# Mutating a minibinder against a glutaredoxin family protein

The starting design is a helical minibinder of 86 residues, and its target is a glutaredoxin family protein from Ktedonobacteria. All structures and outcomes here are computed predictions, untested by experiment.

Target sequence: MSDKVTFYTKAGCHLCDDARDMLDDIAAQKSFELTEIDIRKDLTLFEQYRYRIPVVVLNETIVAEGRIDYSDLANAFHI

Starting design: NKSEKSKRITIDFLIELYKIFKKLGDTEIVDFIKRYYKNLDKIPPHQQLEFAEDILVILKARGYDSPKLMKYVKKKIQELKEVVNQ

The predicted pose of the binder on its target:
Amino acid sequence: MSDKVTFYTKAGCHLCDDARDMLDDIAAQKSFELTEIDIRKDLTLFEQYRYRIPVVVLNETIVAEGRIDYSDLANAFHI
Amino acid sequence: NKSEKSKRITIDFLIELYKIFKKLGDTEIVDFIKRYYKNLDKIPPHQQLEFAEDILVILKARGYDSPKLMKYVKKKIQELKEVVNQ
């Protein structure tokens, strides 16, 4: 079964760029499907996430948000 | 002060967007603007500027990118930048 990751972000978000780099590093170690969503494409997502991004959802569960630490994120992926 | 000046600029911005989108019938944008206005006193100046920048992107994504509207929104972004970055 393939893990499914949804990544809520926007352009110009420094913390989001850091989280994206962490996901790239994890992807080199463990396969998953990644859906990257710019929250500004949907007003509901924008209102929900604008002060919380980056938000990482693994298999429908939020596993990390905001200032994300790599070890915490890797632990959620069991790495 | 900086907080009052940025708030006045943002209120003018929200009122004009409300008029435009109420006339256009986009109730989703209208409702979103109303909720932002209700919370404006809790939103600091740098987040008011960030909101204006994000609104430009949102409007373009929804196809609201007429030259007149884009010029107006960019003007408000610049006004907020001048206040916030002082």
């Amino acid at each position: 079964m393939s893990d499914k990751v949804t990544f809520y972000t926007k352009a110009g978000c420094h913390l989001c760029d850091d989280a994206r780099d962490m996901l790239d590093d994890i992807a080199a170690q463990k396969s998953f499907e990644l859906t990257e969503i710019d929250i500004r494409k949907d007003l509901t997502l924008f209102e929900q996430y604008r002060y919380r991004i980056p938000v990482v959802v693994l298999n429908e569960t939020i596993v990390a948000e905001g200032r994300i630490d790599y070890s915490d994120l890797a632990n959620a992926f069991h790495i | 002060n900086k907080s009052e000046k940025s708030k006045r600029i943002t209120i003018d911005f929200l009122i004009e967007l409300y008029k435009i989108f109420k006339k256009l019938g986009d109730t989703e944008i209208v409702d979103f603007i109303k909720r932002y206005y209700k919370n404006l006193d809790k939103i600091p100046p740098h987040q008011q500027l960030e909101f204006a920048e994000d609104i430009l992107v949102i409007l373009k994504a929804r196809g609201y990118d007429s030259p007149k509207l884009m010029k107006y929104v960019k003007k408000k972004i610049q006004e907020l930048k001048e206040v916030v970055n002082q």

The binder meets the target with helices 2 and 3. On helix 2, Glu28 rests against target Leu43, Phe32 covers target Leu43, Phe46 and Glu47, and Arg35 forms a salt bridge with that glutamate. On helix 3, Gln47 touches target Tyr51, Glu50 pairs with target Lys10, and Asp54 forms salt bridges with target Lys10 and Arg40. Further along, Val57 leans on target Arg40, and Ile58 lies against target Arg40, Leu43 and Phe46.

Each design is made from, and compared with, the best one so far, called the parent.

## D65N and K71S

Binder Asp65, in a loop, and Lys71, in helix 4, give way to neutral polar residues. Neither has a lasting contact with the target.

Predicted affinity increases relative to the starting design, and this variant becomes the parent. The new residues also stay clear of the target, so contacts do not explain the gain.

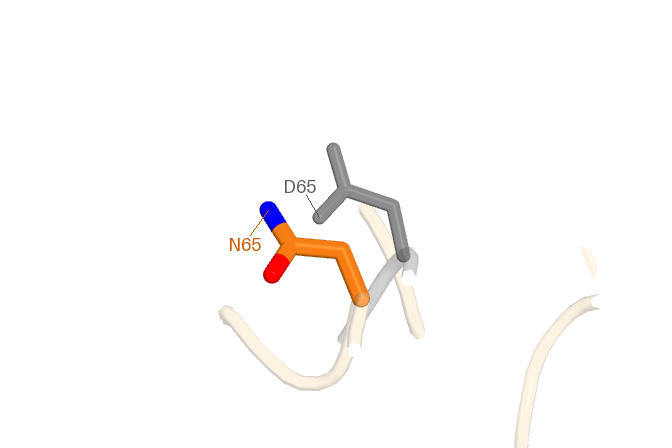
The binder's D65N mutation, old side chain in gray and new in orange, with no target residue (blue when present) near enough to draw. In every panel, a dashed line is a polar contact in that particular model; the text counts only contacts that most of the models share.

## K81I

Binder Lys81, on helix 4 and off the interface, becomes a hydrophobic isoleucine.

Modelled affinity is roughly maintained, and the parent stays as it is. Ile81 makes no steady contact either. Elsewhere, binder Glu28 comes close to the like-charged target Asp42, with no apparent net cost.

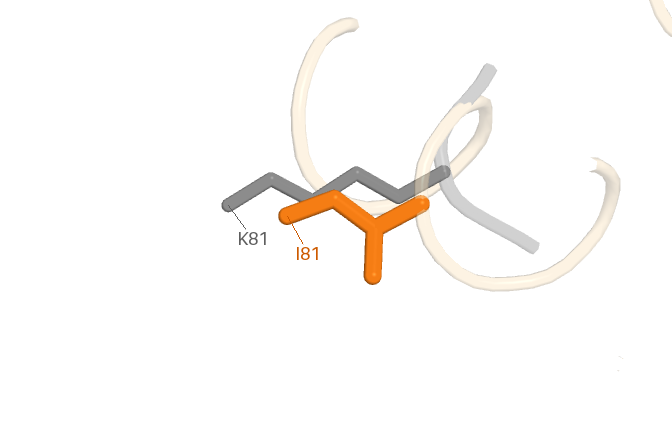
K81I on the binder, with no target residue close enough to show.

## Q47F and I58F

Phenylalanine replaces two helix 3 residues: Gln47, which only grazes target Tyr51 in the parent, and Ile58, which sits against target Arg40, Leu43 and Phe46.

This form is predicted to perform worse than the parent and is dropped. Phe47 finds no steady partner, while Phe58 touches target Asp42 and Leu43, giving up Arg40 and Phe46. The ring may be too large for the isoleucine's place, though the effects of the two mutations cannot be separated.

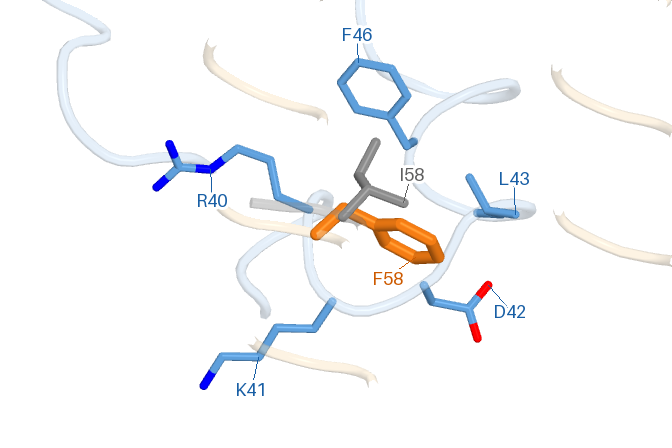
I58F with target Arg40, Lys41, Asp42, Leu43 and Phe46.

## D31N

Binder Asp31, on helix 2, has no regular contact with the target. Asparagine keeps its shape and removes its charge.

Predicted binding goes down sharply, so Asp31 stays. The variant cannot be placed reliably on the target. Direct contacts offer no explanation, although the charge might help the binder's own structure.

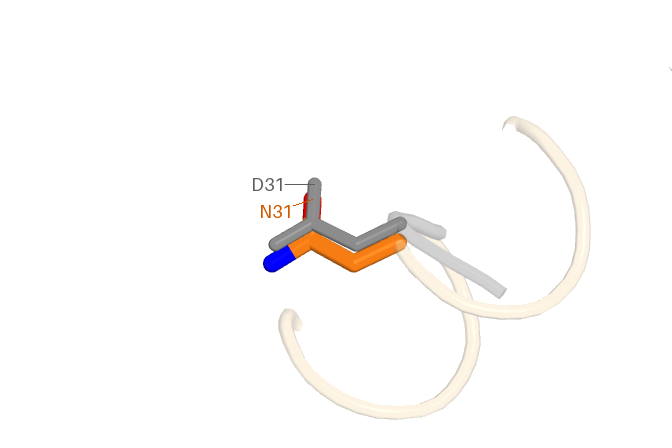
D31N on the binder, with no target residue in drawing range.

## P44D and I58V

Binder Pro44, a loop residue outside the interface, becomes aspartate. Binder Ile58, against target Arg40, Leu43 and Phe46, is shortened by one carbon to valine.

Computed affinity increases over the parent, and both mutations carry forward. Val58 keeps the isoleucine's partners, Asp44 has no steady ones, and binder Ala61 now meets target Lys41. A smaller side chain may let helix 3 settle closer, but the loop mutation could also contribute.

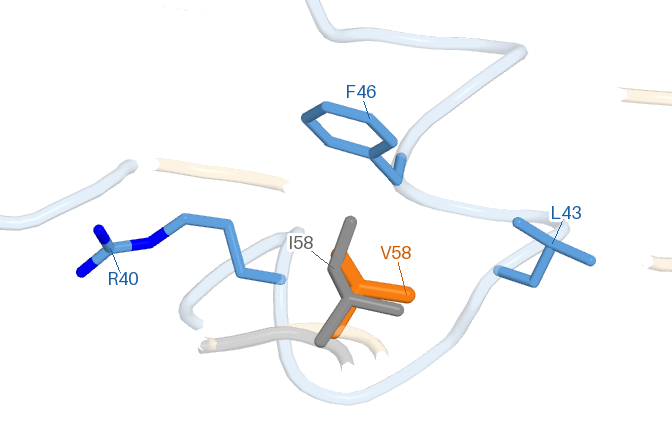
I58V beside target Arg40, Leu43 and Phe46.

## F32V and F51Q

This design removes two aromatic rings from the binder. Phe32 covers target Leu43, Phe46 and Glu47, and Phe51, on helix 3, touches target Phe46 in the current parent.

Predicted affinity worsens greatly, and the pair is discarded. No dependable bound arrangement emerges. A small valine and a polar glutamine probably cover the target's hydrophobic patch poorly, though either could account for most of the loss.

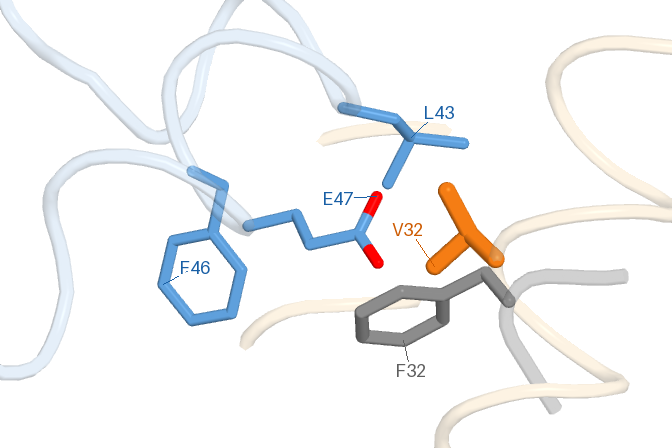
F32V with target Leu43, Phe46 and Glu47.

## V57T and V58I

Binder Val57, which leans on target Arg40, trades a methyl group for a hydroxyl. Its neighbour Val58, against target Arg40, Leu43 and Phe46, reverts to isoleucine.

This form is expected to bind far less well than the parent, so both valines stay. The new residues keep the same partners, and binder Tyr36 even gains a contact with target Arg50, so the contacts alone do not explain the drop. Added polarity at 57 or added bulk at 58 may spoil a close fit.

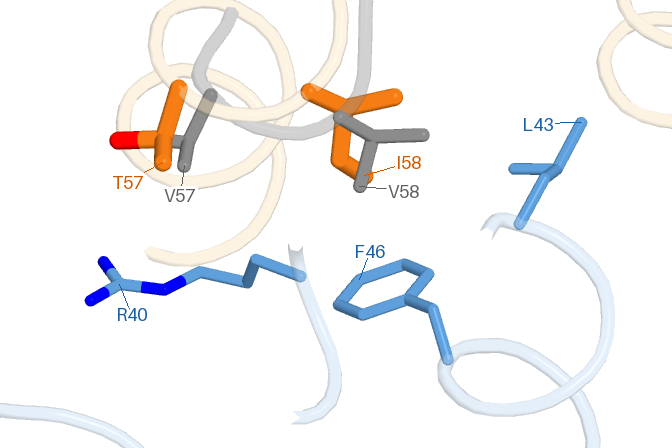
V58I and V57T next to target Arg40, Leu43 and Phe46.

## I29V and D54E

Binder Ile29, on helix 2, just brushes target Leu43 and is shortened to valine. Binder Asp54, which bridges target Lys10 and Arg40 while touching Phe46, is lengthened to glutamate.

Modelled binding falls steeply, and neither mutation is kept. The variant's position on the target is uncertain. Glutamate preserves the charge, but may carry it past the spot where the salt bridges form. A cost from I29V is also possible.

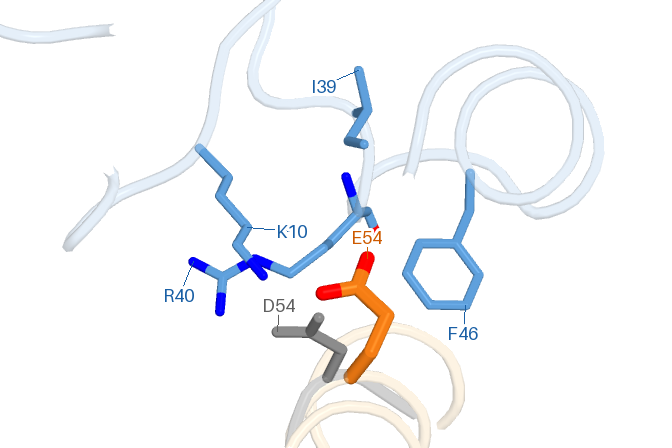
D54E overlaid on the parent's pose, with target Lys10, Ile39, Arg40 and Phe46.

## E50Q

Binder Glu50 forms a salt bridge from helix 3 to target Lys10. Glutamine has the same reach without the charge.

Predicted affinity decreases greatly relative to the parent, which keeps Glu50. Gln50 still reaches target Lys10, now through a hydrogen bond. Since this is the only mutation, the result suggests that the charge itself matters and that a neutral hydrogen bond is a poor substitute.

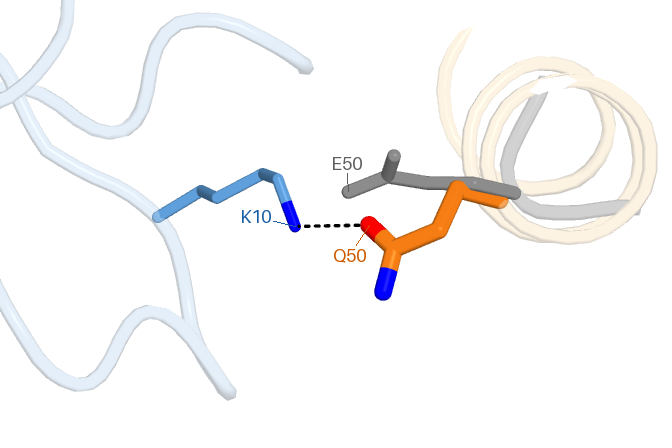
E50Q and target Lys10.

## E28M and V58Q

Binder Glu28, now only lightly touching target Leu43, becomes methionine. Binder Val58, nestled against target Arg40, Leu43 and Phe46, becomes glutamine.

Computed affinity worsens by a wide margin, and the design is set aside. The complex is too uncertain for new contacts to be read. A longer, polar side chain at 58 plausibly suits its largely nonpolar surroundings badly, though E28M may share the blame.

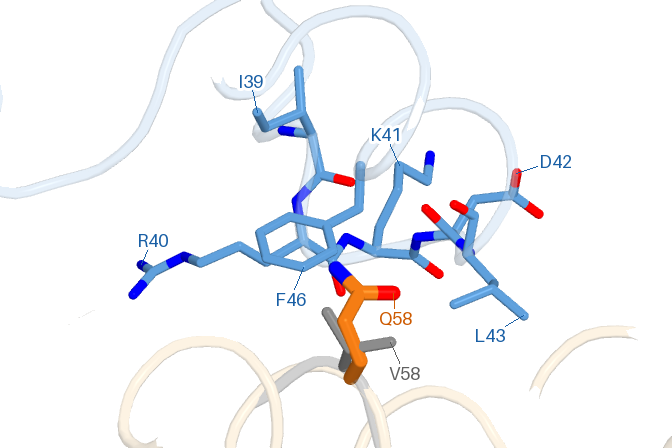
V58Q placed on the parent's pose, among target Ile39, Arg40, Lys41, Asp42, Leu43 and Phe46.

## Y18K and K60E

Binder Tyr18, on helix 1, becomes lysine, and binder Lys60, on helix 3, reverses its charge. Neither consistently touches the target.

This form is predicted to perform far worse than the parent and goes no further. It has no convincing placement on the target. The interface contacts give no reason, but losing a ring or reversing a charge could disturb the binder's fold.

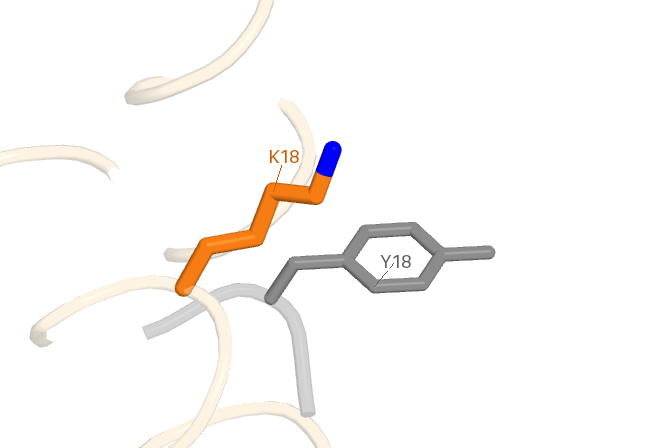
Y18K on the binder, with no target residue near enough to appear.

## F51W and V58E

On helix 3, Phe51, which touches target Phe46, grows to tryptophan. Val58, against target Arg40, Leu43 and Phe46, becomes glutamate.

Expected binding goes down heavily, leaving the parent unchanged. The bound geometry is unresolved. Despite the nearby target Arg40, burying a carboxylate beside leucine and phenylalanine is likely to be costly, and the tryptophan may add crowding.

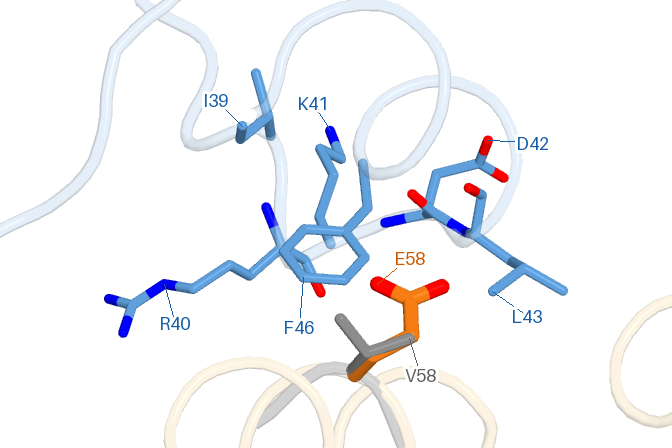
V58E superimposed on the parent's pose, with target Ile39, Arg40, Lys41, Asp42, Leu43 and Phe46.

## V57E and A61D

Acidic residues replace binder Val57, which rests on target Arg40, and binder Ala61, which rests on target Lys41.

Modelled affinity is much lower than the parent's, and the pair is dropped. Both contacts persist, Asp61 adds a salt bridge to target Lys41, and binder Glu28 settles against target Leu43, so the loss is not evident from the contacts. Arginine and lysine have nonpolar stems, which small hydrophobic neighbours may suit better here. An exposed salt bridge also competes with water and often adds little.

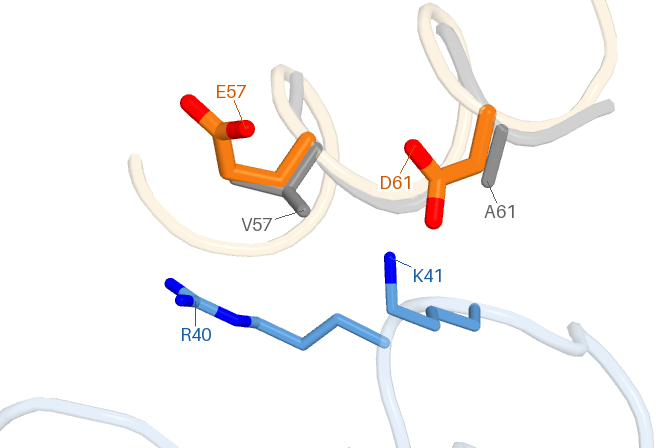
A61D and V57E with target Arg40 and Lys41.

## D54V

Binder Asp54 pairs with target Lys10 and Arg40 and lies against Phe46. Valine is similar in size but uncharged.

Predicted affinity worsens severely, so the aspartate remains. The variant has no trustworthy bound position. Valine cannot form salt bridges, and their loss is the likeliest cause.

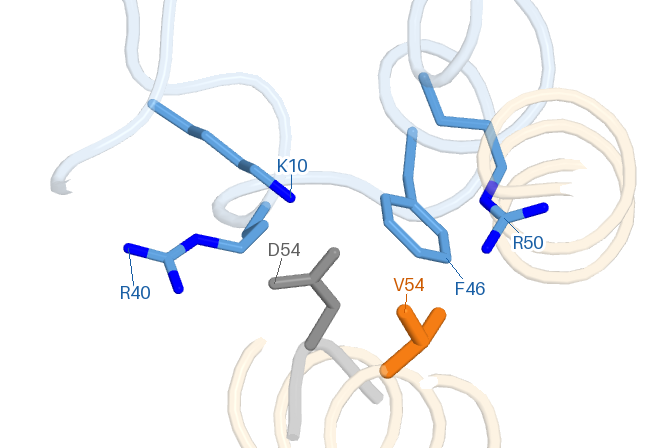
D54V laid over the parent's pose, with target Lys10, Arg40, Phe46 and Arg50.

## F51L and D54A

Binder Phe51 and Asp54 both touch target Phe46, and the aspartate also bridges target Lys10 and Arg40. Each is replaced by a smaller aliphatic residue.

Against the target, this form is computed to do much worse than the parent and is not kept. Its placement is unclear. Losing the carboxylate would fit the D54V result, so little can be concluded about leucine at 51.

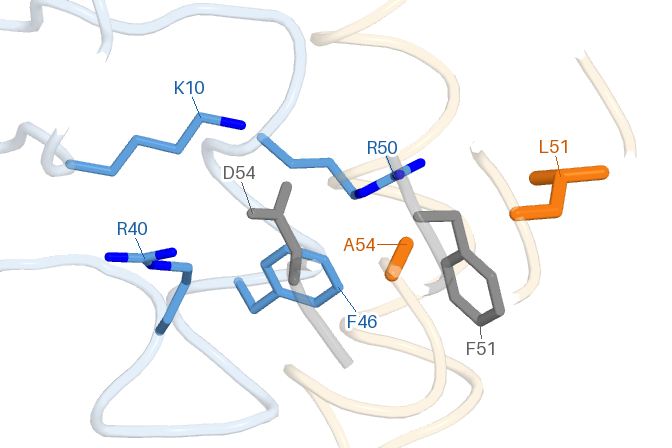
D54A and F51L set on the parent's pose, with target Lys10, Arg40, Phe46 and Arg50.

## S3M

Binder Ser3, at the start of helix 1, has no steady contact with the target. It becomes a longer, hydrophobic methionine.

Predicted binding goes up, and this design becomes the parent. Met3 does not engage the target either, leaving the gain unexplained by contacts.

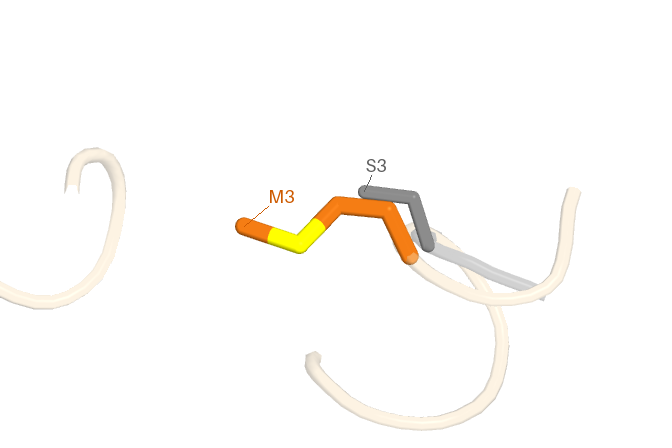
S3M on the binder, with no target residue close enough to draw.

## F32Y

Binder Phe32 lies across target Leu43, Phe46 and Glu47. Tyrosine adds a hydroxyl to the tip of its ring.

Predicted affinity decreases relative to the parent, so phenylalanine stays. Tyr32 keeps the same partners, but binder Phe51 loses its contact with target Phe46. Making room for the hydroxyl may shift the neighbouring rings.

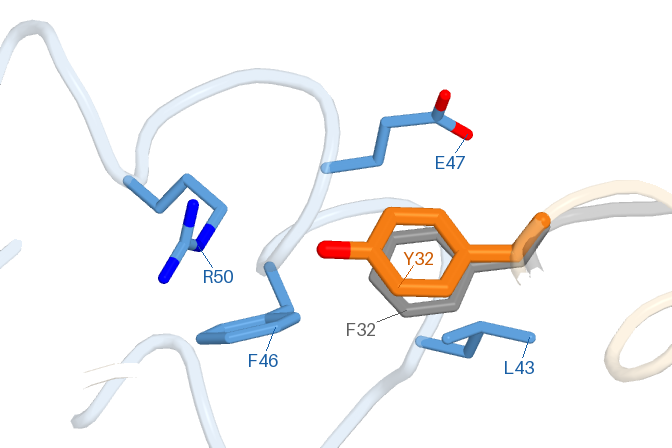
F32Y with target Leu43, Phe46, Glu47 and Arg50.

## The resulting design

The best design overall carries S3M, P44D, I58V, D65N and K71S. It is predicted to bind far better than the starting design, and its interface is modelled with confidence. Among the mutated residues, only Val58 steadily touches the target.

Final sequence: NKMEKSKRITIDFLIELYKIFKKLGDTEIVDFIKRYYKNLDKIDPHQQLEFAEDILVVLKARGYNSPKLMSYVKKKIQELKEVVNQ

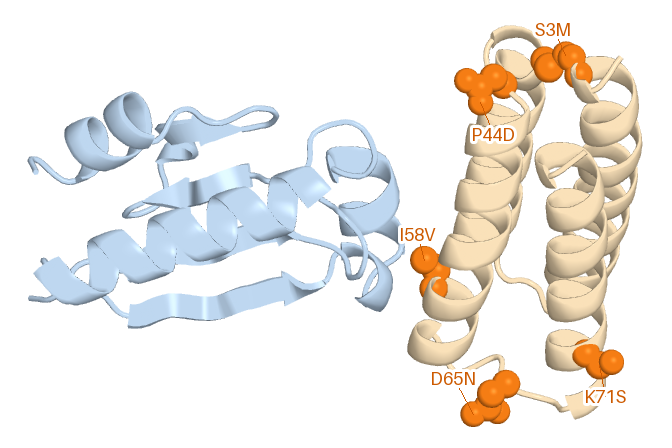
The whole final complex, with the target in pale blue, the binder in pale orange and the side chains that differ from the start as orange spheres.

## What this target wants from a binder

The predictions favor acidic residues on helix 3: Glu50 facing target Lys10, and Asp54 bridging target Lys10 and Arg40. Removing either charge alone is very costly, and aspartate's short reach may matter too. Binder Arg35 supplies a complementary charge for target Glu47, although no mutation tests its worth.

Over target Leu43 and Phe46, they favor closely fitting hydrophobic side chains, with phenylalanine preferred to tyrosine at binder position 32. Binder Phe51 and the compact Val58 complete this patch, while Val57 and Ala61 offer small nonpolar surfaces to target Arg40 and Lys41. Evidence for these last four positions comes only from paired mutations and is less certain.

The changes to avoid, by these predictions, are neutral residues at binder positions 50 and 54, bulky or polar ones at 58, and probably polar replacements at 57 and 61, even when they promise a new salt bridge. Positions off the interface also deserve care, since mutations there move predicted affinity in both directions, and binder Asp31 in particular is best left in place.